The starting design was an 85-residue minibinder that laid one of its strands alongside a strand of its target, a UspA domain protein from Halobacteria. All structures and binding outcomes here are predictions, with no measurements behind them.

Target sequence: MSNSLFRRVVAPVATPDDAATTADALVPHVTGTDSTVVAVHVIEKAGGAPDKASVAQREQYASDVFDVFADGFEDTGLTLETDLRYGTDVAATIIDAAHDNDASAIVFTPRGGSRWRKLLTGDVTHKLVTESNVPILSLSDREVNEA

Starting binder: SIYTLRVDYLDGSSMTIYSNEPFEEGAAVAFFDIETKELIFFSPEKQIAYVYDKDGNKRELTYEEFKEKQAEAVVEFIEERAGLR

Here is the predicted structure of the unmutated complex.
Amino acid sequence: MSNSLFRRVVAPVATPDDAATTADALVPHVTGTDSTVVAVHVIEKAGGAPDKASVAQREQYASDVFDVFADGFEDTGLTLETDLRYGTDVAATIIDAAHDNDASAIVFTPRGGSRWRKLLTGDVTHKLVTESNVPILSLSDREVNEA
Amino acid sequence: SIYTLRVDYLDGSSMTIYSNEPFEEGAAVAFFDIETKELIFFSPEKQIAYVYDKDGNKRELTYEEFKEKQAEAVVEFIEERAGLR
């Protein structure tokens, strides 16, 4: 690893709960550092064109997700950025965001029923690592080791 | 090739690192010191630990220094969990 693992962390967040969970897991790793955290939310484009009301609702939802994430970083002094993206392939869109943001790592917290549980199966994780060319960090909370 | 390294914390939480580049040569054990933000790779074969600080600077530790640092991290974790400082 050539530089700090947490120098510029791209954190994809899908829902308010995912944002809260991700912030809670990530803050202890970056507090007291010069790290920048970039929250990325992907609005998935279906094959059909969405109406304007649907777009507005999805953008408001994204704003809500980012607000929850930012609340988790309140009083940390860390640099927090947001990046809203539209894409037809969520994994590919996250890879592009990591490149565009000069990420040092991409962070997920797949537990707790987040969308990332399904996405972060072995094949997709391999794609994310290989195509982004940065480490993927999976942060798990307690209770992961219970049978 | 995808390389995987798991770092377990005393509170039962963990971090799994997936990389397309190998970790430090011969590294078999790693931990993250939550207080110093240092990522430490230990190679039992070479009896050397490699430490990356929060700024990405690399230094080497002897086995004795590594054991001391590992023990300090355990103490700090226990005190934090108990609400002590």

Binder Ser14, Thr16 and Tyr18, in strand 2, made backbone hydrogen bonds with target Ser140, Ser138 and Ile136. Nearby, binder Tyr9, Met15, Phe32 and Lys37 gathered around target His29. Each step below mutated the reference, meaning the best binder so far.

Step 1 was R6N/Y18V/Y52V. Arg6 had no stable contact, Tyr18 lay against target Thr125 and Ile136, and Tyr52 against target Met1. Predicted binding was essentially unchanged, so the reference stayed. Val18 kept the backbone bond and the Thr125 contact, while Val52 only grazed target Asn3, suggesting that neither ring was essential.

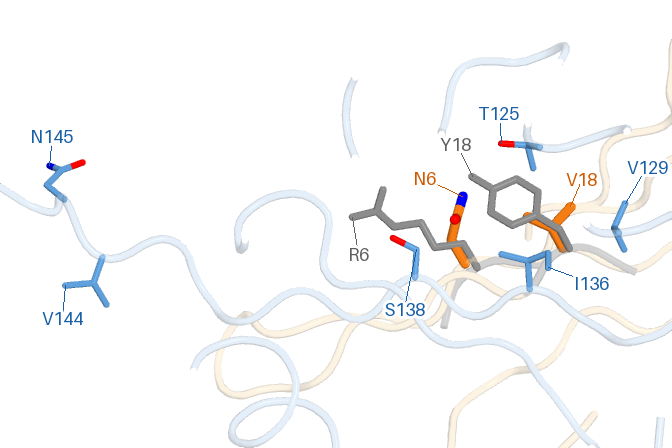
Y18V and R6N, old side chains gray and new ones orange, with target residues including Thr125 and Ile136 in blue. Here and below, any dashes link polar atoms that lie close in one sampled model; the text goes by what most predictions agree on, which may be fewer bonds.

Step 2 tried I2N/M15L/Y18F. Loop residue Ile2 rested on target His126 and Val129, Met15 on His29 and Leu139, and Tyr18 on Thr125 and Ile136. The variant was a poorer predicted binder and could not be placed reliably. Polar asparagine may have suited Val129 badly, though that mutation was not isolated.

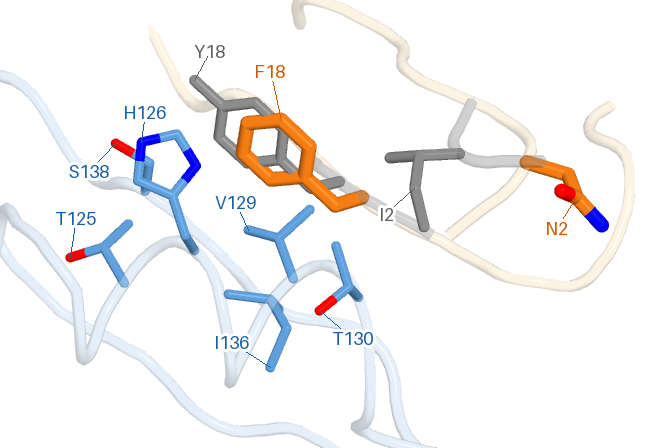
Y18F and I2N, with target Thr125, His126, Val129 and Ile136.

In step 3, I17L/Y18L/G56S changed Ile17, which touched target Leu137, its strand neighbor Tyr18, and Gly56, which brushed target Ser2 through Ser4. Predicted binding was sharply reduced, and no dependable pose emerged. Leucine favors strands less than isoleucine or tyrosine does, so two in a row may have weakened the pairing.

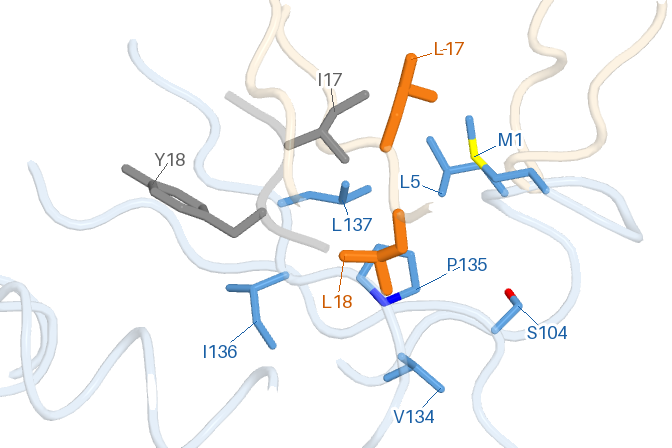
Y18L and I17L overlaid on the reference pose, with target Pro135, Ile136 and Leu137.

Step 4, Y18T/I34K, replaced the ring on target Thr125 and Ile136 and the loop isoleucine on target Pro28. It was predicted to bind worse, and its placement was uncertain. Since similarly shaped valine had been tolerated at 18, a charge against nonpolar Pro28 seemed the likelier cause.

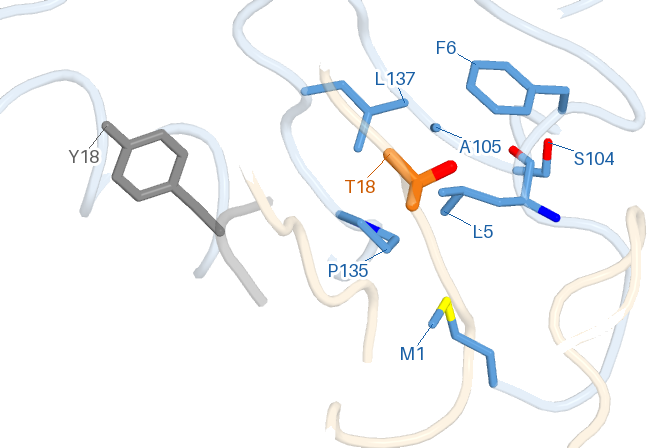
Y18T overlaid on the reference pose, with target Leu5, Pro135 and Leu137.

Step 5 brought N20P/K37G. Loop residue Asn20 touched target Val129 and hydrogen-bonded to Asn133; Lys37, in strand 4, bonded to the target's Pro28 backbone and lay along His29 and Thr33. Predicted binding was reduced, with no trustworthy pose. Neither replacement can donate a side-chain hydrogen bond, and either could have disturbed the local backbone.

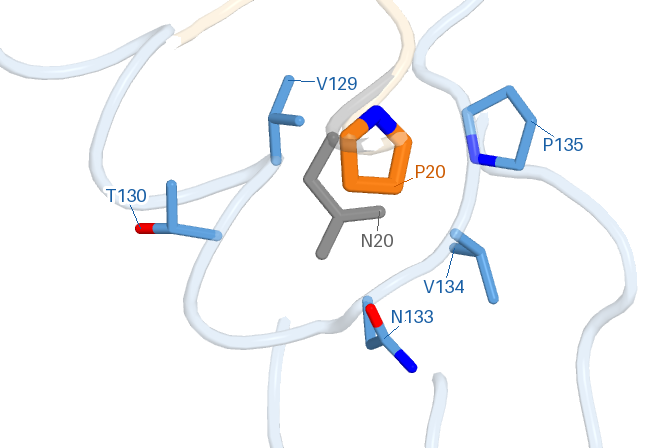
N20P, with target Val129 and Asn133.

Step 6 was F32I/L39F/R81K. Phe32, in strand 3, contacted target Phe6 and His29, Leu39 touched target Met1, and helical Arg81 had no lasting partner. The result was inferior by the score and lacked a clear binding position. Losing the aromatic packing at 32 was a plausible cause.

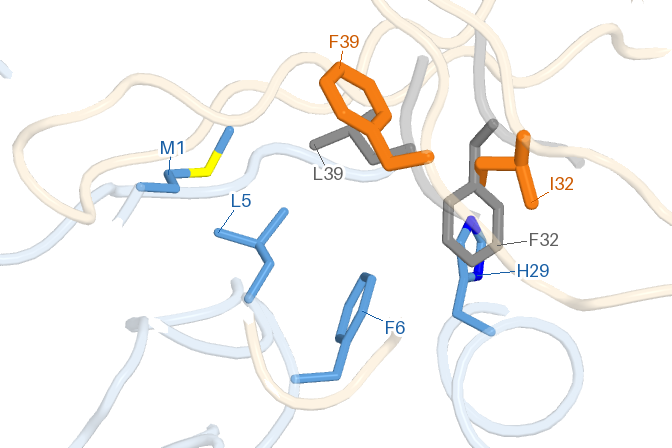
F32I and L39F overlaid on the reference pose, with target Met1, Phe6 and His29.

In step 7, D11P/D55L removed two loop aspartates: Asp11 skimmed target Arg142, and Asp55 sat near the like-charged target Asp34. This was a poorer predicted binder, with no reliable pose. Any relief of repulsion may have been outweighed by altered loop shapes, since aspartate often supports turns.

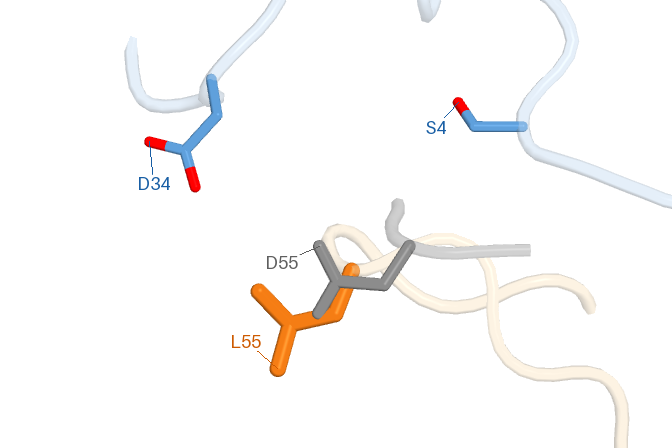
D55L overlaid on the reference pose, with target Ser4 and Asp34.

Step 8, F32M/G56S, revisited the ring on target Phe6 and His29 and the strand 6 glycine beside the target's N-terminus. Predicted binding was reduced and the pose unresolved. Methionine may have replaced a flat ring poorly, but G56S, shared with step 3, was equally suspect.

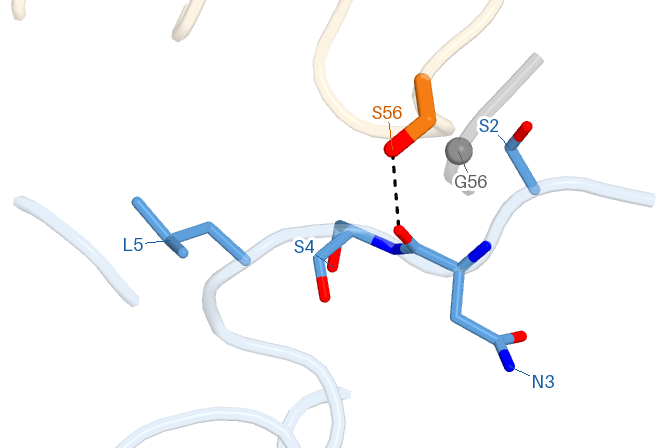
G56S, with target Ser2, Asn3, Ser4 and Leu5.

Step 9 tried Y9F/Y18L/S19A. Tyr9, in strand 1, both touched and hydrogen-bonded to target His29; Tyr18 lay on target Thr125 and Ile136, and Ser19 grazed Val129. The variant was predicted to bind worse and had no convincing placement. Phenylalanine lacks the hydroxyl for the His29 bond, although Leu18 could also have contributed.

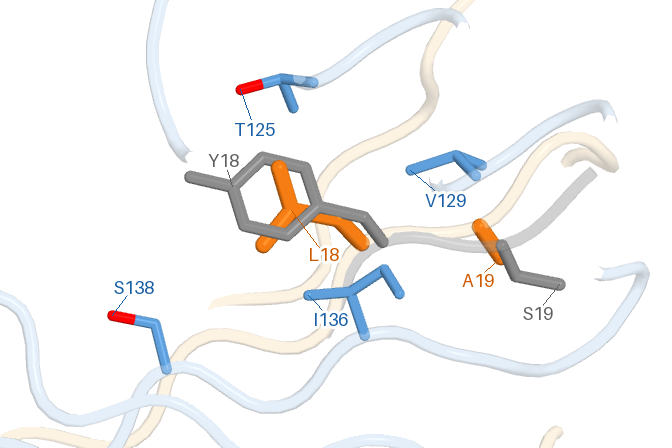
Y18L and S19A, with target Thr125, Val129 and Ile136.

Step 10 was N20S/A30G/I34L. Asn20 engaged target Val129 and Asn133, Ala30 in strand 3 had no stable contact, and Ile34 met target Pro28. Predicted binding was greatly improved, and this became the reference. Leu34 reached both Pro28 and His29, Ser20 only brushed Val129, and Gly30 stayed off the target. Binder Asp11 also gained a salt bridge to target Arg142. Leucine may have fitted the target helix better, but the three mutations were not separated.

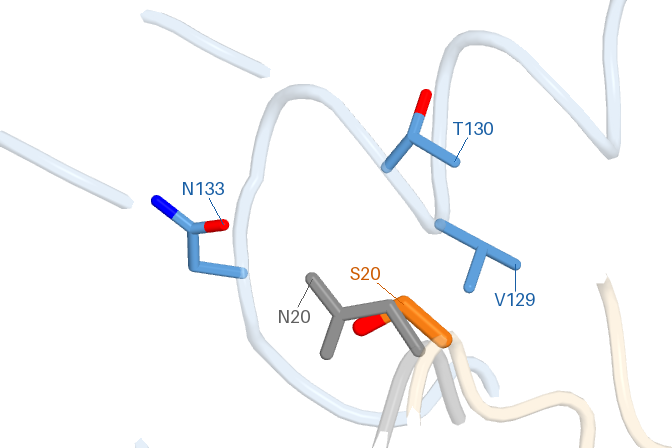
N20S, with target Val129, Thr130 and Asn133.

In step 11, I17W/L34R/L39F altered Ile17 on target Leu137, Leu34 on target Pro28 and His29, and Leu39, now just reaching target Leu5. It was inferior by the score. Trp17 spread across target Leu5, Pro135 and Leu137, and Phe39 met Leu5 and Phe6, but Arg34 kept only Pro28. Binder Phe32 lost target Phe6, binder Lys37 lost His29, and the salt bridge disappeared. The added bulk may have displaced more useful contacts.

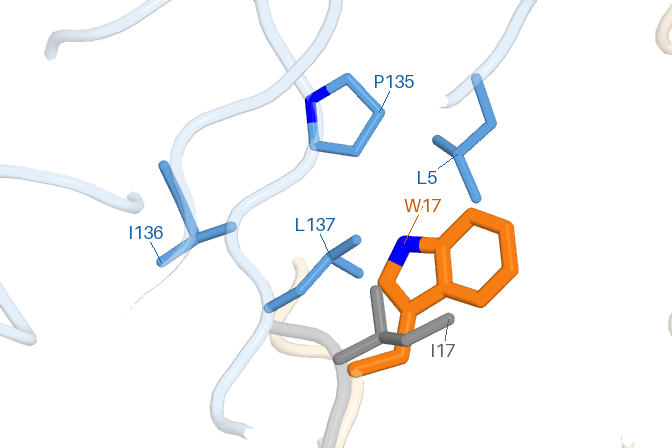
I17W, with target Leu5, Pro135 and Leu137.

Step 12, A27V/K67L, changed a loop alanine and a helix lysine, neither in steady contact with the target. This was a better predicted binder and was carried forward. The new residues made no stable target contact either, and the Asp11 salt bridge was lost, so the contacts did not explain the gain.

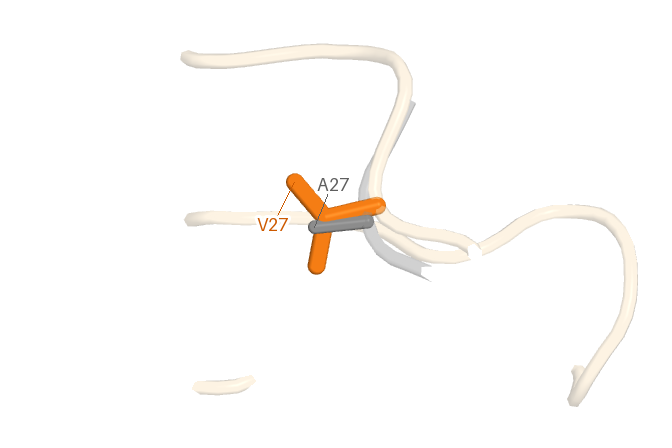
A27V, with no target residue close enough to draw.

Step 13 brought D11Q/S14W. Asp11 lightly touched target Arg142, and Ser14 paired through its backbone with target Ser140. The variant was predicted to bind far worse, with no credible pose. Because the salt bridge had already appeared dispensable, tryptophan crowding the paired strands seemed the likelier reason.

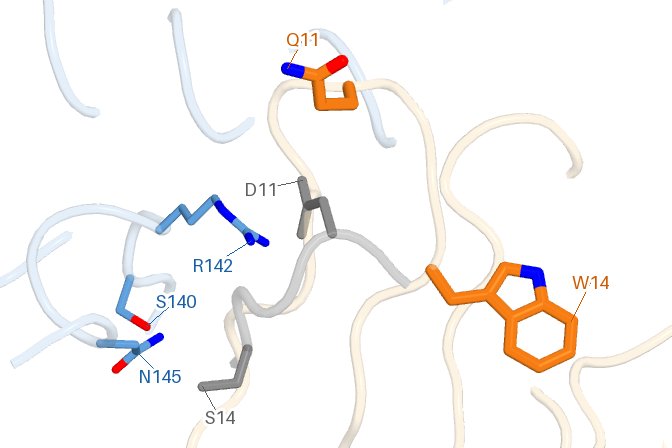
S14W and D11Q overlaid on the reference pose, with target Ser140 and Arg142.

Step 14 was G12S/K37E/Y52N. Gly12 skimmed target Arg142 and Asn145, Lys37 held target Pro28, His29 and Thr33, and Tyr52 rested on target Met1. Predicted binding was greatly reduced and the placement unclear. Glutamate, like glycine earlier, cannot replace lysine's hydrogen bond to a backbone carbonyl, which could partly explain both results.

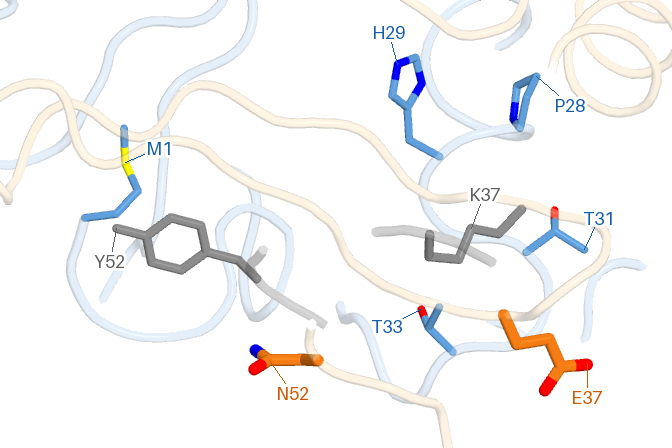
K37E and Y52N overlaid on the reference pose, with target Met1, Pro28, His29 and Thr33.

Step 15, E35K/A73M/E76D, changed one loop and two helix residues, all without stable target contacts. It was superior by the score and became the reference. The replacements stayed off the interface, while binder Tyr52 gained a hydrogen bond to the target's Met1 backbone. A subtle shift, or less negative charge facing an acidic target, might have helped.

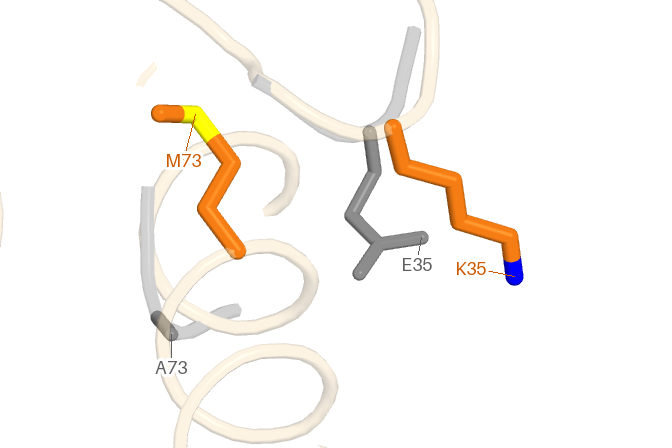
E35K and A73M, with no target residue near enough to show.

In step 16, V29E/E60I/T62N altered strand 3, strand 6 and a loop, at sites with no regular target partner. Predicted binding was about the same, and the reference stayed. The new side chains found no partners either, which probably explained the tolerance.

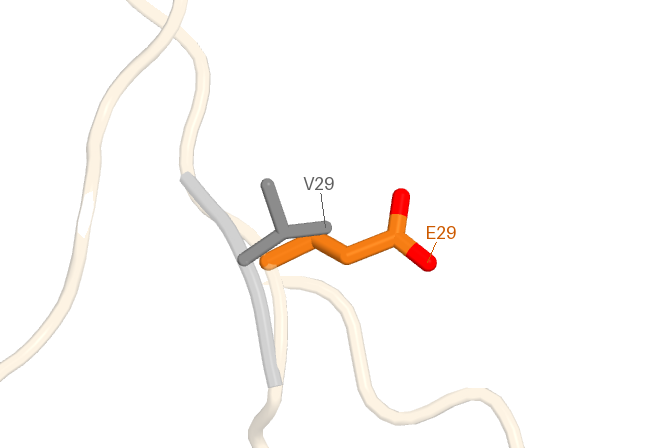
V29E, with no target residue within drawing range.

Step 17 tried S19G/F32D/L34Y. Ser19 grazed target Val129, Phe32 lay against target Phe6 and His29, and Leu34 touched target Pro28. This was a much poorer predicted binder, without a reliable pose. Burying aspartate in an aromatic patch was probably costly, though the other mutations may have added to the loss.

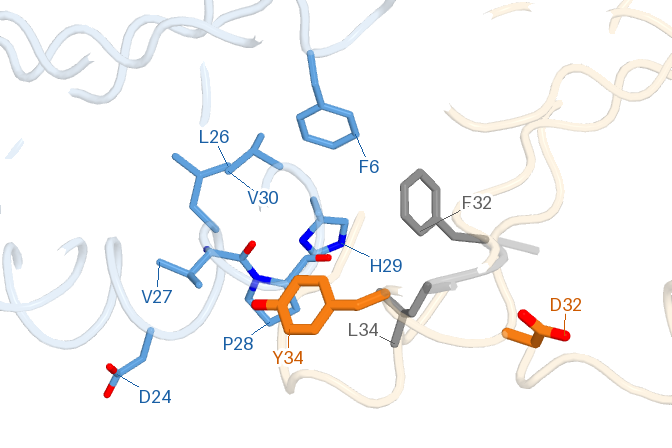
F32D and L34Y overlaid on the reference pose, with target Phe6, Pro28 and His29.

The best design was therefore that of step 15, combining N20S/A30G/I34L, A27V/K67L and E35K/A73M/E76D. It was predicted to bind far better than the start, with a confidently modelled interface.

Final binder: SIYTLRVDYLDGSSMTIYSSEPFEEGVAVGFFDLKTKELIFFSPEKQIAYVYDKDGNKRELTYEEFLEKQAEMVVDFIEERAGLR

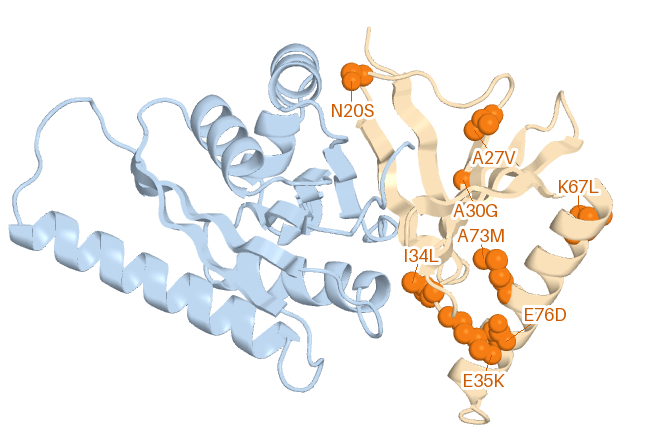
The final complex, target pale blue and binder pale orange, with side chains that differ from the start as orange spheres.

For this target, the predictions favored backbone pairing of binder positions 14, 16 and 18 with target Ser140, Ser138 and Ile136, supported by hydrophobic Met15 and Ile17 over target Leu137 and Leu139, and Ile2 on target His126 and Val129. Position 18 accepted valine as well as tyrosine. Around target Phe6, Pro28 and His29, they favored a binder with a hydrogen-bonding tyrosine at 9, an aromatic ring at 32, leucine at 34 and lysine as a donor at 37.

They disfavored variants with tryptophan at 14 or 17, charge at 32 or 34, serine at 56, or no lysine at 37. Extra contacts did not guarantee better predicted binding, whereas mutations off the interface sometimes improved it. Since mutations always came in groups, each single-position preference remains an inference.